The binder covers a surface of strands and loops, flanked by helices, on a nucleotidyltransferase family protein from Actinomycetota. Aromatic and aliphatic side chains lie there among charged ones. The binder is a helical minibinder of 67 residues. All structures, and the effect of every mutation, are inferred from computation rather than measured.

Target sequence: MIELARVLRVVVSAFEESQLGYVVVGSVAAAAWGVARTTRDIDVVVVVDVDQIEAVLDALAGAGLYVPTERAREVAGTSGSFNVLDPEHGGKVDIFVVHADDEFTASRLRRSVRADVFGIPCSVASAEDVILAKLRWRSTSRSEVQWRDCIEMVATNDVDRGYLRAWARRLDVADDLEDLLRSTT

Starting binder sequence: NPKRREAERLIAEIEDPRDRRIFQRMVEKFAAAGLPDVDDFFQRLIVFVQLNFLGGTPEQRTKARDW

Backbone model:
Amino acid sequence: MIELARVLRVVVSAFEESQLGYVVVGSVAAAAWGVARTTRDIDVVVVVDVDQIEAVLDALAGAGLYVPTERAREVAGTSGSFNVLDPEHGGKVDIFVVHADDEFTASRLRRSVRADVFGIPCSVASAEDVILAKLRWRSTSRSEVQWRDCIEMVATNDVDRGYLRAWARRLDVADDLEDLLRSTT
Amino acid sequence: NPKRREAERLIAEIEDPRDRRIFQRMVEKFAAAGLPDVDDFFQRLIVFVQLNFLGGTPEQRTKARDW
């Protein structure tokens, strides 16, 4: 996991030095909430505008990461994703750029917690927001791994069901959420 | 190694020759290093090249939308 800590440290430092709103999501965040399986997938959601991206790219490249600068510029200020890779050690971070007007991400940022991920202190999504994003991804991907992660998270955490239900309606995953809550009772 | 061959095939489709050379050298480095999880490295390269140079798969584009 040393290669994962190196690449995550560089990404988090670049985002924090530019004062960007970001949150670690996905399976690594699920691990912070008690999901027992291991993962090498590091997923980070960030809000970054066109006039902020160049400083971020300079910091990432200056630390030795391969940065797809043309792709990153295309998604800045809008939505999309790009990856960064450590060519010396093989660590990778998937960066999901979200539009500044995205209300779900605004909520995720407000509810984020500080936690260590691979020994790196960073902003991590709440258990509820990890569940919501996984349900949304599962509704199109049909991933059983995402479903099992959600089951484990509900079983091991005291989740805010009112918050979950309100956002599941807005994200159009209300039926999946109710199935999830039923399967864990 | 099927994952190495797939990574090499996708890397060959990168248009910029400087980028292509970087990733070719990375494949050679990881293949020579004798790492126990080398297939995981090649899978990560496959995903990286698909997303950043080849327009992304439909699954990758959907994931970006949903996350």
């Amino acid at each position: 996991m040393i290669e994962l800590a190196r690449v995550l440290r560089v990404v988090v430092s670049a985002f924090e030095e530019s004062q960007l709103g970001y949150v670690v999501v996905g399976s690594v965040a699920a691990a912070a909430w008690g999901v027992a399986r291991t993962t090498r997938d590091i997923d980070v959601v960030v809000v970054v505008d066109v006039d902020q991206i160049e400083a971020v790219l300079d910091a990432l490249a200056g630390a030795g990461l391969y940065v797809p600068t043309e792709r990153a510029r295309e998604v800045a200020g809008t939505s999309g994703s790009f990856n960064v890779l450590d060519p010396e050690h093989g660590g990778k971070v998937d960066i999901f750029v979200v539009h500044a007007d995205d209300e779900f991400t605004a909520s995720r940022l407000r509810r984020s917690v500080r936690a260590d991920v691979f020994g790196i202190p960073c902003s991590v999504a709440s258990a509820e927001d990890v569940i919501l994003a996984k349900l949304r991804w599962r509704s199109t991907s049909r991933s059983e791994v995402q479903w099992r992660d959600c089951i484990e998270m509900v079983a091991t955490n005291d989740v805010d069901r009112g918050y979950l239900r309100a956002w599941a309606r807005r994200l159009d995953v209300a039926d999946d959420l109710e199935d999830l809550l039923r399967s864990t009772t | 190694n099927p994952k190495r061959r797939e990574a090499e095939r996708l890397i060959a489709e990168i248009e910029d020759p400087r980028d292509r050379r970087i990733f070719q050298r990375m494949v050679e480095k990881f293949a020579a290093a004798g790492l126990p999880d080398v297939d995981d490295f090649f899978q990560r390269l496959i995903v990286f090249v698909q997303l950043n140079f080849l327009g992304g798969t439909p699954e990758q584009r959907t994931k970006a939308r949903d996350w």

Each mutant is built on and compared with the template, the best design up to that point, which is initially the starting binder.

With serine in place of Thr62 and leucine in place of Lys63, predicted affinity comes out behind that of the template. In the template's fourth helix, Thr62 rests on target Trp137 and Thr140, while Lys63 forms a salt bridge with target Asp43 and lies against Phe96 and Trp137. Neither replacement is placed with confidence. Loss of the charge pair is a plausible cause, but this mutant cannot separate the two mutations, and neither is kept.

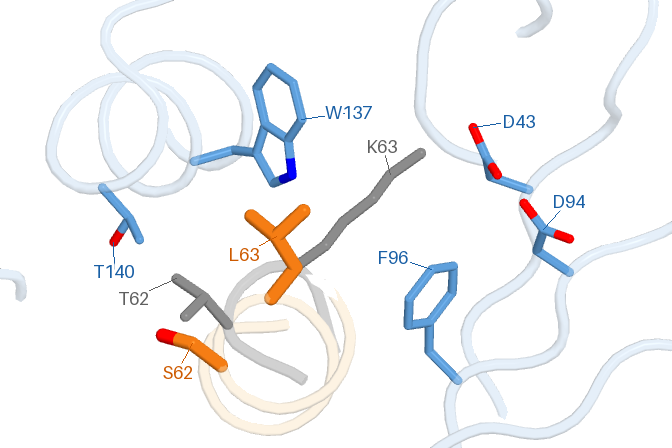
Serine and leucine in place of binder Thr62 and Lys63 near target Asp43, Phe96, Trp137 and Thr140, with old side chains gray, new ones orange and target residues blue. Each close-up shows one of several predicted models, with close polar atoms joined by dashes; the discussion ignores those that don't recur across predictions.

Valine in place of Phe23 is expected to lower affinity for the target. Phe23, on the binder's second helix, contacts target Tyr66, whereas the position of the valine is uncertain. A short, branched side chain probably cannot supply the reach and flat surface of the ring. Phe23 stays.

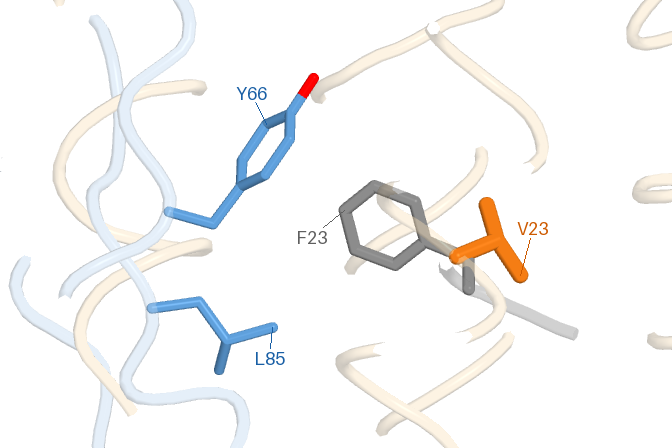
Valine in place of binder Phe23, overlaid on the template's pose, beside target Tyr66 and Leu85.

The modelled binding of the mutant with methionine in place of Leu45 parallels that of the template. Leu45, on the third helix, only grazes target Leu85, and the longer, flexible methionine settles against it. Binder Asp40 also gains packing with target Arg40. These additions appear to be worth little, and the template is unchanged.

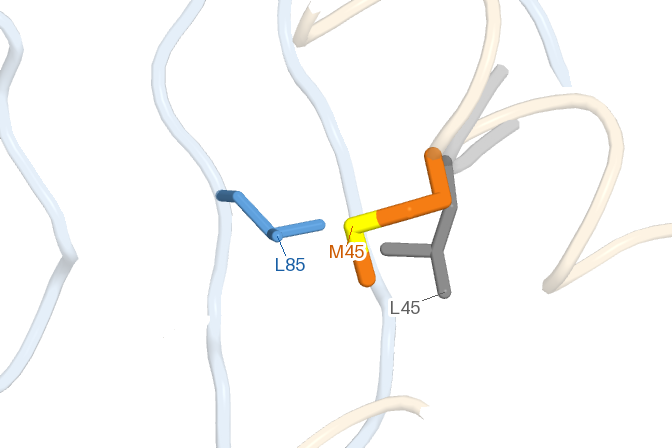
Methionine in place of binder Leu45, beside target Leu85.

When histidine is put in place of Leu51, predicted affinity holds. The leucine, also on the third helix, leans on target Phe82, while the more polar histidine has no well-defined placement. The contacts do not explain why the exchange is tolerated, and it is not carried forward.

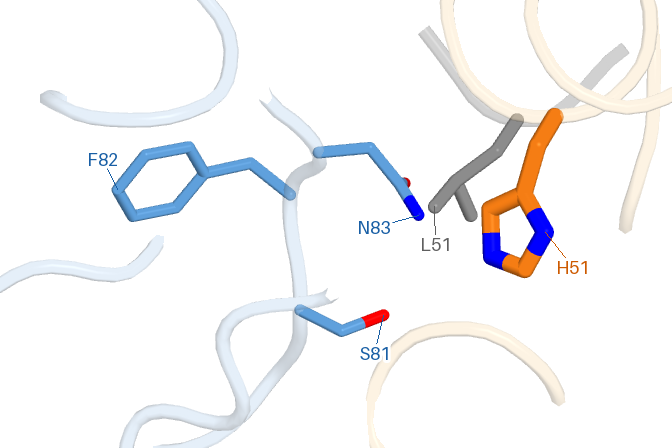
Histidine in place of binder Leu51, near target Ser81, Phe82 and Asn83.

With tyrosine in place of Phe30, computed affinity comes out even with the template's. Phe30, on the second helix, sits against His89 in a target loop. Tyrosine, which adds a hydroxyl to the ring, instead hydrogen bonds to the backbone of target Glu88, and binder Asn52 gains a hydrogen bond to target Asn83. Packing seems to be traded for polar contacts of similar value, and the template keeps Phe30.

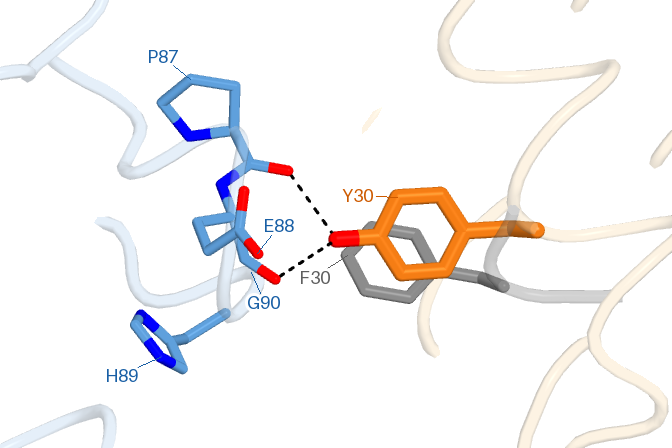
Tyrosine in place of binder Phe30, beside the target loop from Pro87 to Gly90.

Aspartate in place of Phe30 is expected to weaken binding. The ring's contact with target His89 gives way to a side chain that cannot be reliably located. Aspartate is small and would bring negative charge toward target Glu88. Taken with the tolerance of tyrosine, this suggests that the loop prefers an aromatic partner, and Phe30 again stays.

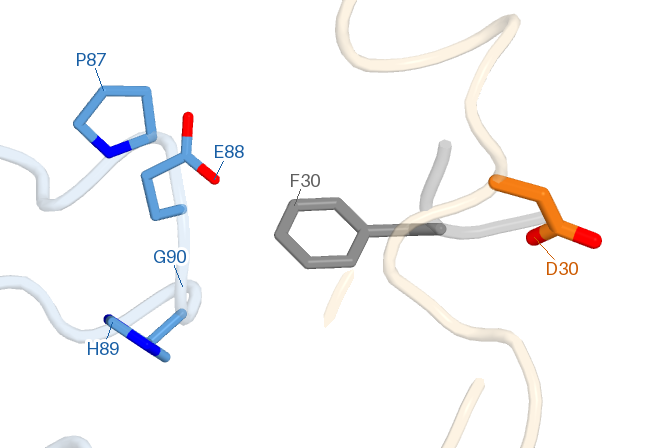
Aspartate in place of binder Phe30, overlaid on the template's pose, beside target Pro87, Glu88, His89 and Gly90.

The mutant with valine in place of Leu51 far outperforms the template in predicted binding. Contact shifts along a target strand, from Phe82 with leucine to Asn83 with valine. The compact side chain may let the third helix sit more comfortably on this strand than either leucine or histidine allows, although so small a shift does not fully explain so large a gain. This mutant becomes the template.

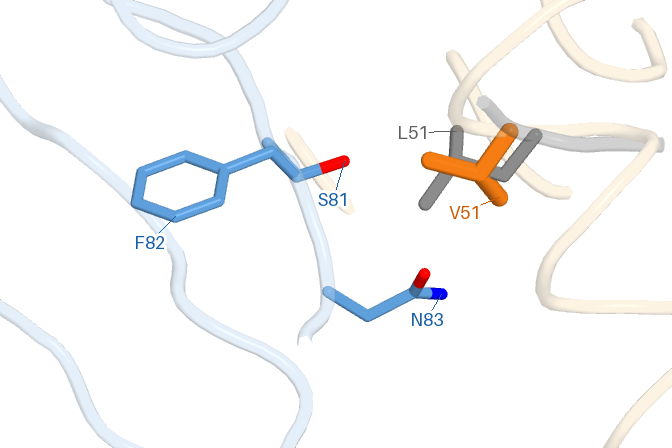
Valine in place of binder Leu51, near target Ser81, Phe82 and Asn83.

When tryptophan is put in place of Glu59, modelled affinity falls. Both side chains contact target Trp137 from the fourth helix, so the large ring finds no new partner. Elsewhere, binder Asp37 meets target Ile2. Binder Arg44 exchanges a like-charge approach to target Arg40 for packing and gains a salt bridge with target Asp41, but loses its hydrogen bond to the backbone of target Gly90. These mixed changes offer no clear cause, and Glu59 is retained.

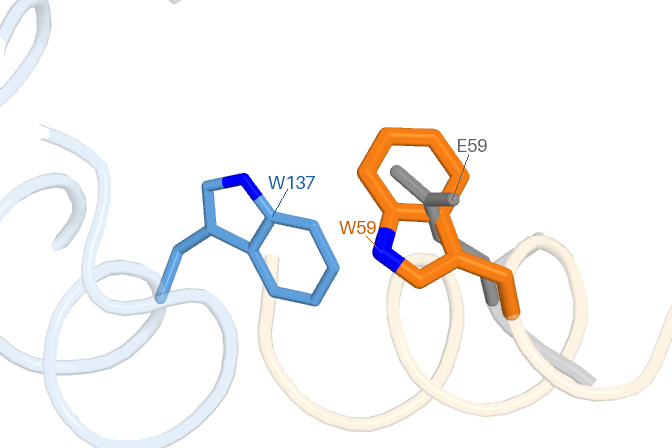
Tryptophan in place of binder Glu59, beside target Trp137.

With isoleucine in place of Trp67, predicted affinity comes out ahead of the template's. At the binder's C terminus, tryptophan touches target Gly26, Phe96, Ala133, Lys134 and Trp137. Isoleucine lies against target Val25, Asp43 and Phe96, and its backbone preserves the hydrogen bond to target Arg108. Binder Glu59 and Thr62 both lose contact with target Trp137. The smaller aliphatic residue may simply fit this site better, despite the lost contacts. Ile67 joins Val51 in the template.

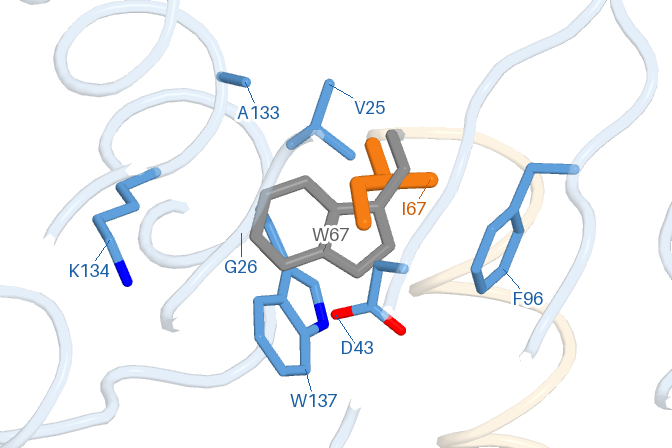
Isoleucine in place of binder Trp67, among target Val25, Gly26, Asp43, Phe96, Ala133, Lys134 and Trp137.

Valine in place of Lys63 is expected to lower affinity sharply. Lysine suits this site in two ways: its amino group pairs with target Asp43, and its long hydrocarbon stem rests on target Phe96 and Trp137. Valine has neither the charge nor the reach, and its placement is unresolved. The result is consistent with the earlier double mutant bearing leucine here, though it does not distinguish charge from shape. Lys63 remains.

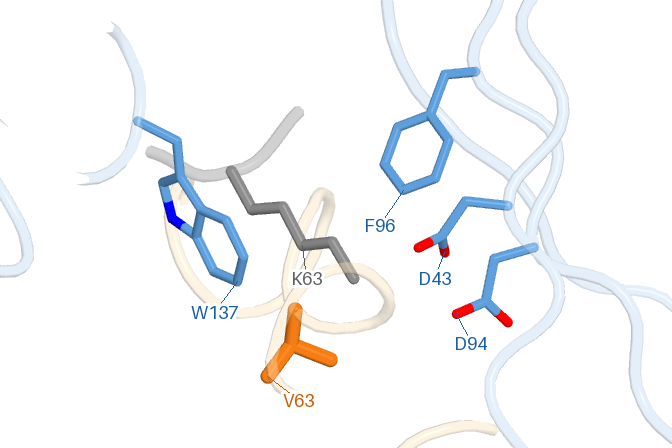
Valine in place of binder Lys63, overlaid on the template's pose, near target Asp43, Asp94, Phe96 and Trp137.

The mutant with isoleucine in place of Phe41 and aspartate in place of Val47 outperforms the template in computed binding. Both positions are on the third helix. Ile41 contacts target Gly90, as the phenylalanine does. Val47 only brushes target Asn83 and Lys92, whereas Asp47 comes close to the like charge of target Asp41, ordinarily a penalty. Binder Phe30 gains packing with target Glu88, and binder Arg44 with target Glu3 and Leu4, while binder Asn52 loses its hydrogen bond to the backbone of target Asn83. The added packing may outweigh the costs, but neither mutation can be credited alone. Both enter the template.

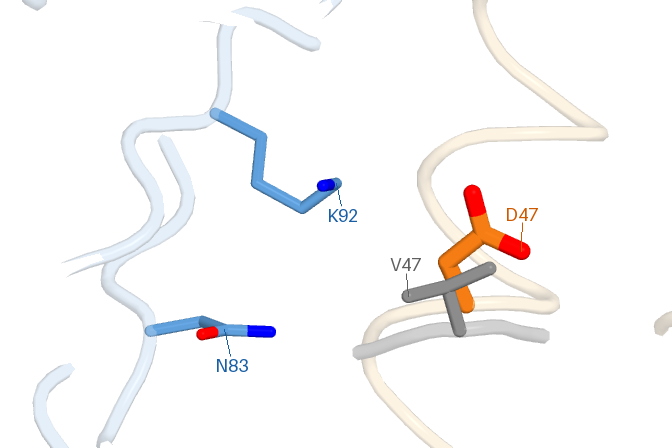
Aspartate in place of binder Val47, near target Asn83 and Lys92.

When lysine is put in place of Arg44 and tyrosine in place of Asn52, predicted affinity falls steeply. From the third helix, Arg44 contacts target Glu3, Leu4 and Lys92, forms a salt bridge with Glu3 and hydrogen bonds to the backbone of Gly90. Lysine keeps the salt bridge and lies against target Arg40 and Lys92, but lacks that hydrogen bond. Asn52 touches target Pro68, and tyrosine extends this contact to Tyr66 and Arg71. Binder Ile41 also parts from target Gly90. A looser hold on the Gly90 loop or the bulk of tyrosine could be responsible, and neither mutation is kept.

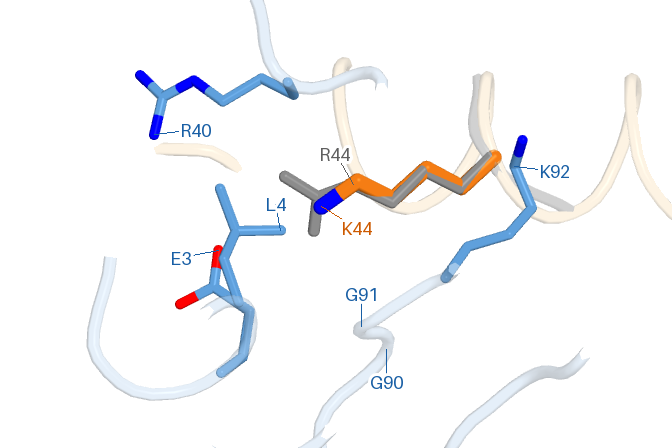
Lysine in place of binder Arg44, among target Glu3, Leu4, Arg40, Gly90 and Lys92.

With glutamine in place of Thr62, modelled affinity comes out level with the template's. Either residue rests on target Thr140, and the longer amide side chain finds no further partner, which probably accounts for the tie. The template keeps Thr62.

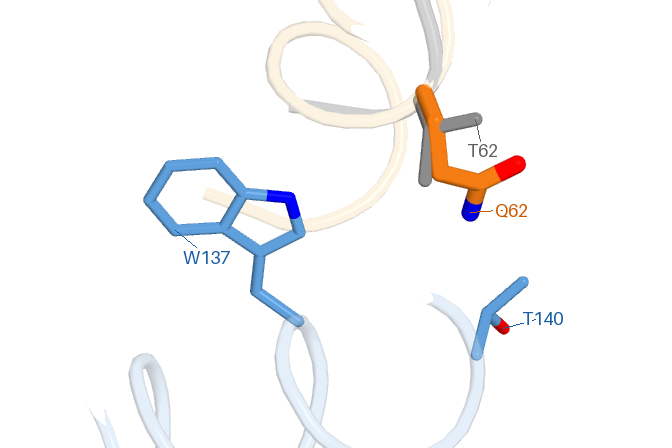
Glutamine in place of binder Thr62, near target Trp137 and Thr140.

Methionine in place of Thr62 is expected to leave affinity intact. Where threonine sits against target Thr140, methionine merely skims Trp137 and Thr140. Packing is also lost between binder Phe30 and target Glu88, and between binder Arg44 and target Glu3 and Leu4. Position 62 thus appears permissive, and those distant contacts seem dispensable, which weakens them as an explanation for the gain with Ile41 and Asp47. The template is unchanged.

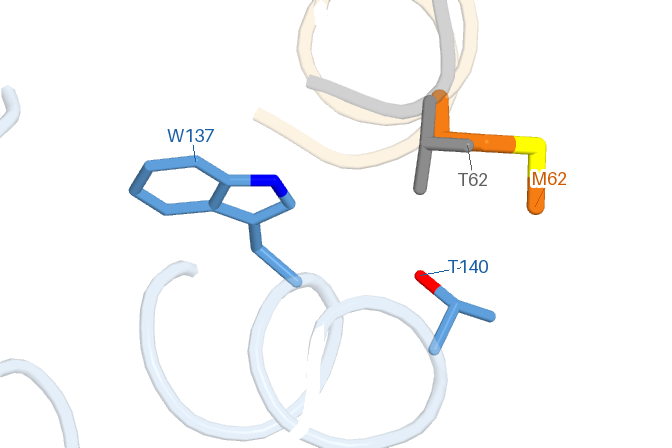
Methionine in place of binder Thr62, near target Trp137 and Thr140.

The mutant with alanine in place of Phe48 far outperforms the template in predicted binding. Phe48, on the third helix, contacts target Tyr66, Asn83, Val84, Leu85 and Lys92, of which alanine retains only Asn83 and Leu85. However, binder Val51 now reaches target Ser81 and Phe82, binder Asn52 regains its hydrogen bond to the backbone of target Asn83, and binder Asp47 is no longer close to target Asp41. Contacts of binder Met26 with target Leu85 and binder Arg44 with target Leu4 are lost. A reasonable inference is that the ring props the helix away from the strand, whereas a methyl group lets its neighbors settle. Ala48 is kept.

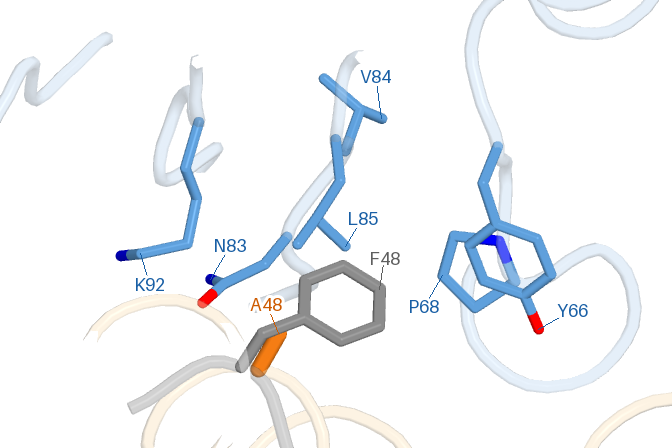
Alanine in place of binder Phe48, among target Tyr66, Pro68, Asn83, Val84, Leu85 and Lys92.

The best design overall carries Ile41, Asp47, Ala48, Val51 and Ile67. Its interface is modelled with confidence, and its predicted binding is far better than that of the starting binder.

Final binder sequence: NPKRREAERLIAEIEDPRDRRIFQRMVEKFAAAGLPDVDDIFQRLIDAVQVNFLGGTPEQRTKARDI

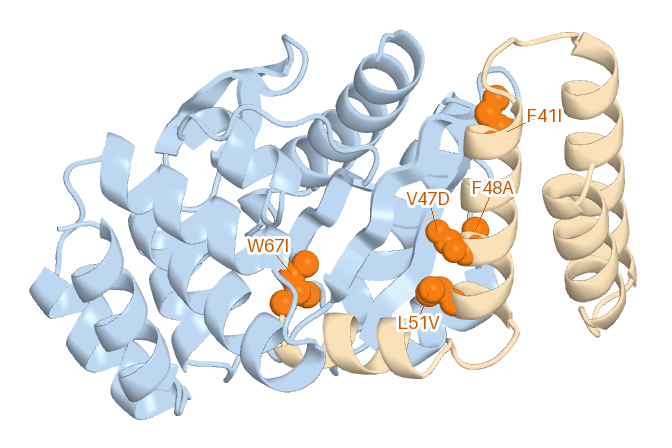
The whole final complex, with the target pale blue, the binder pale orange and the side chains that differ from the start as orange spheres.

Against this target, the predictions favor small nonpolar side chains where the binder's third helix crosses the stretch from target Ser81 to Leu85: alanine at position 48 and valine at 51, beside an Asn52 that hydrogen bonds to the target backbone. On the second helix they favor aromatic rings, with Phe23 against target Tyr66 and Leu85, and phenylalanine or tyrosine at 30 against the loop around target Glu88. Near the C terminus they favor Lys63, which pairs with target Asp43 while lying on Phe96 and Trp137, and isoleucine over tryptophan at 67. Binder Arg44, which links target Glu3 and the Gly90 backbone, is supported only jointly with Asn52, as Ile41 is with Asp47. Binder positions 45 and 62 tolerate the single mutations tried. The predictions argue against a bulky ring at 48 or 59, valine at 23, aspartate at 30, and an aliphatic replacement for the lysine at 63.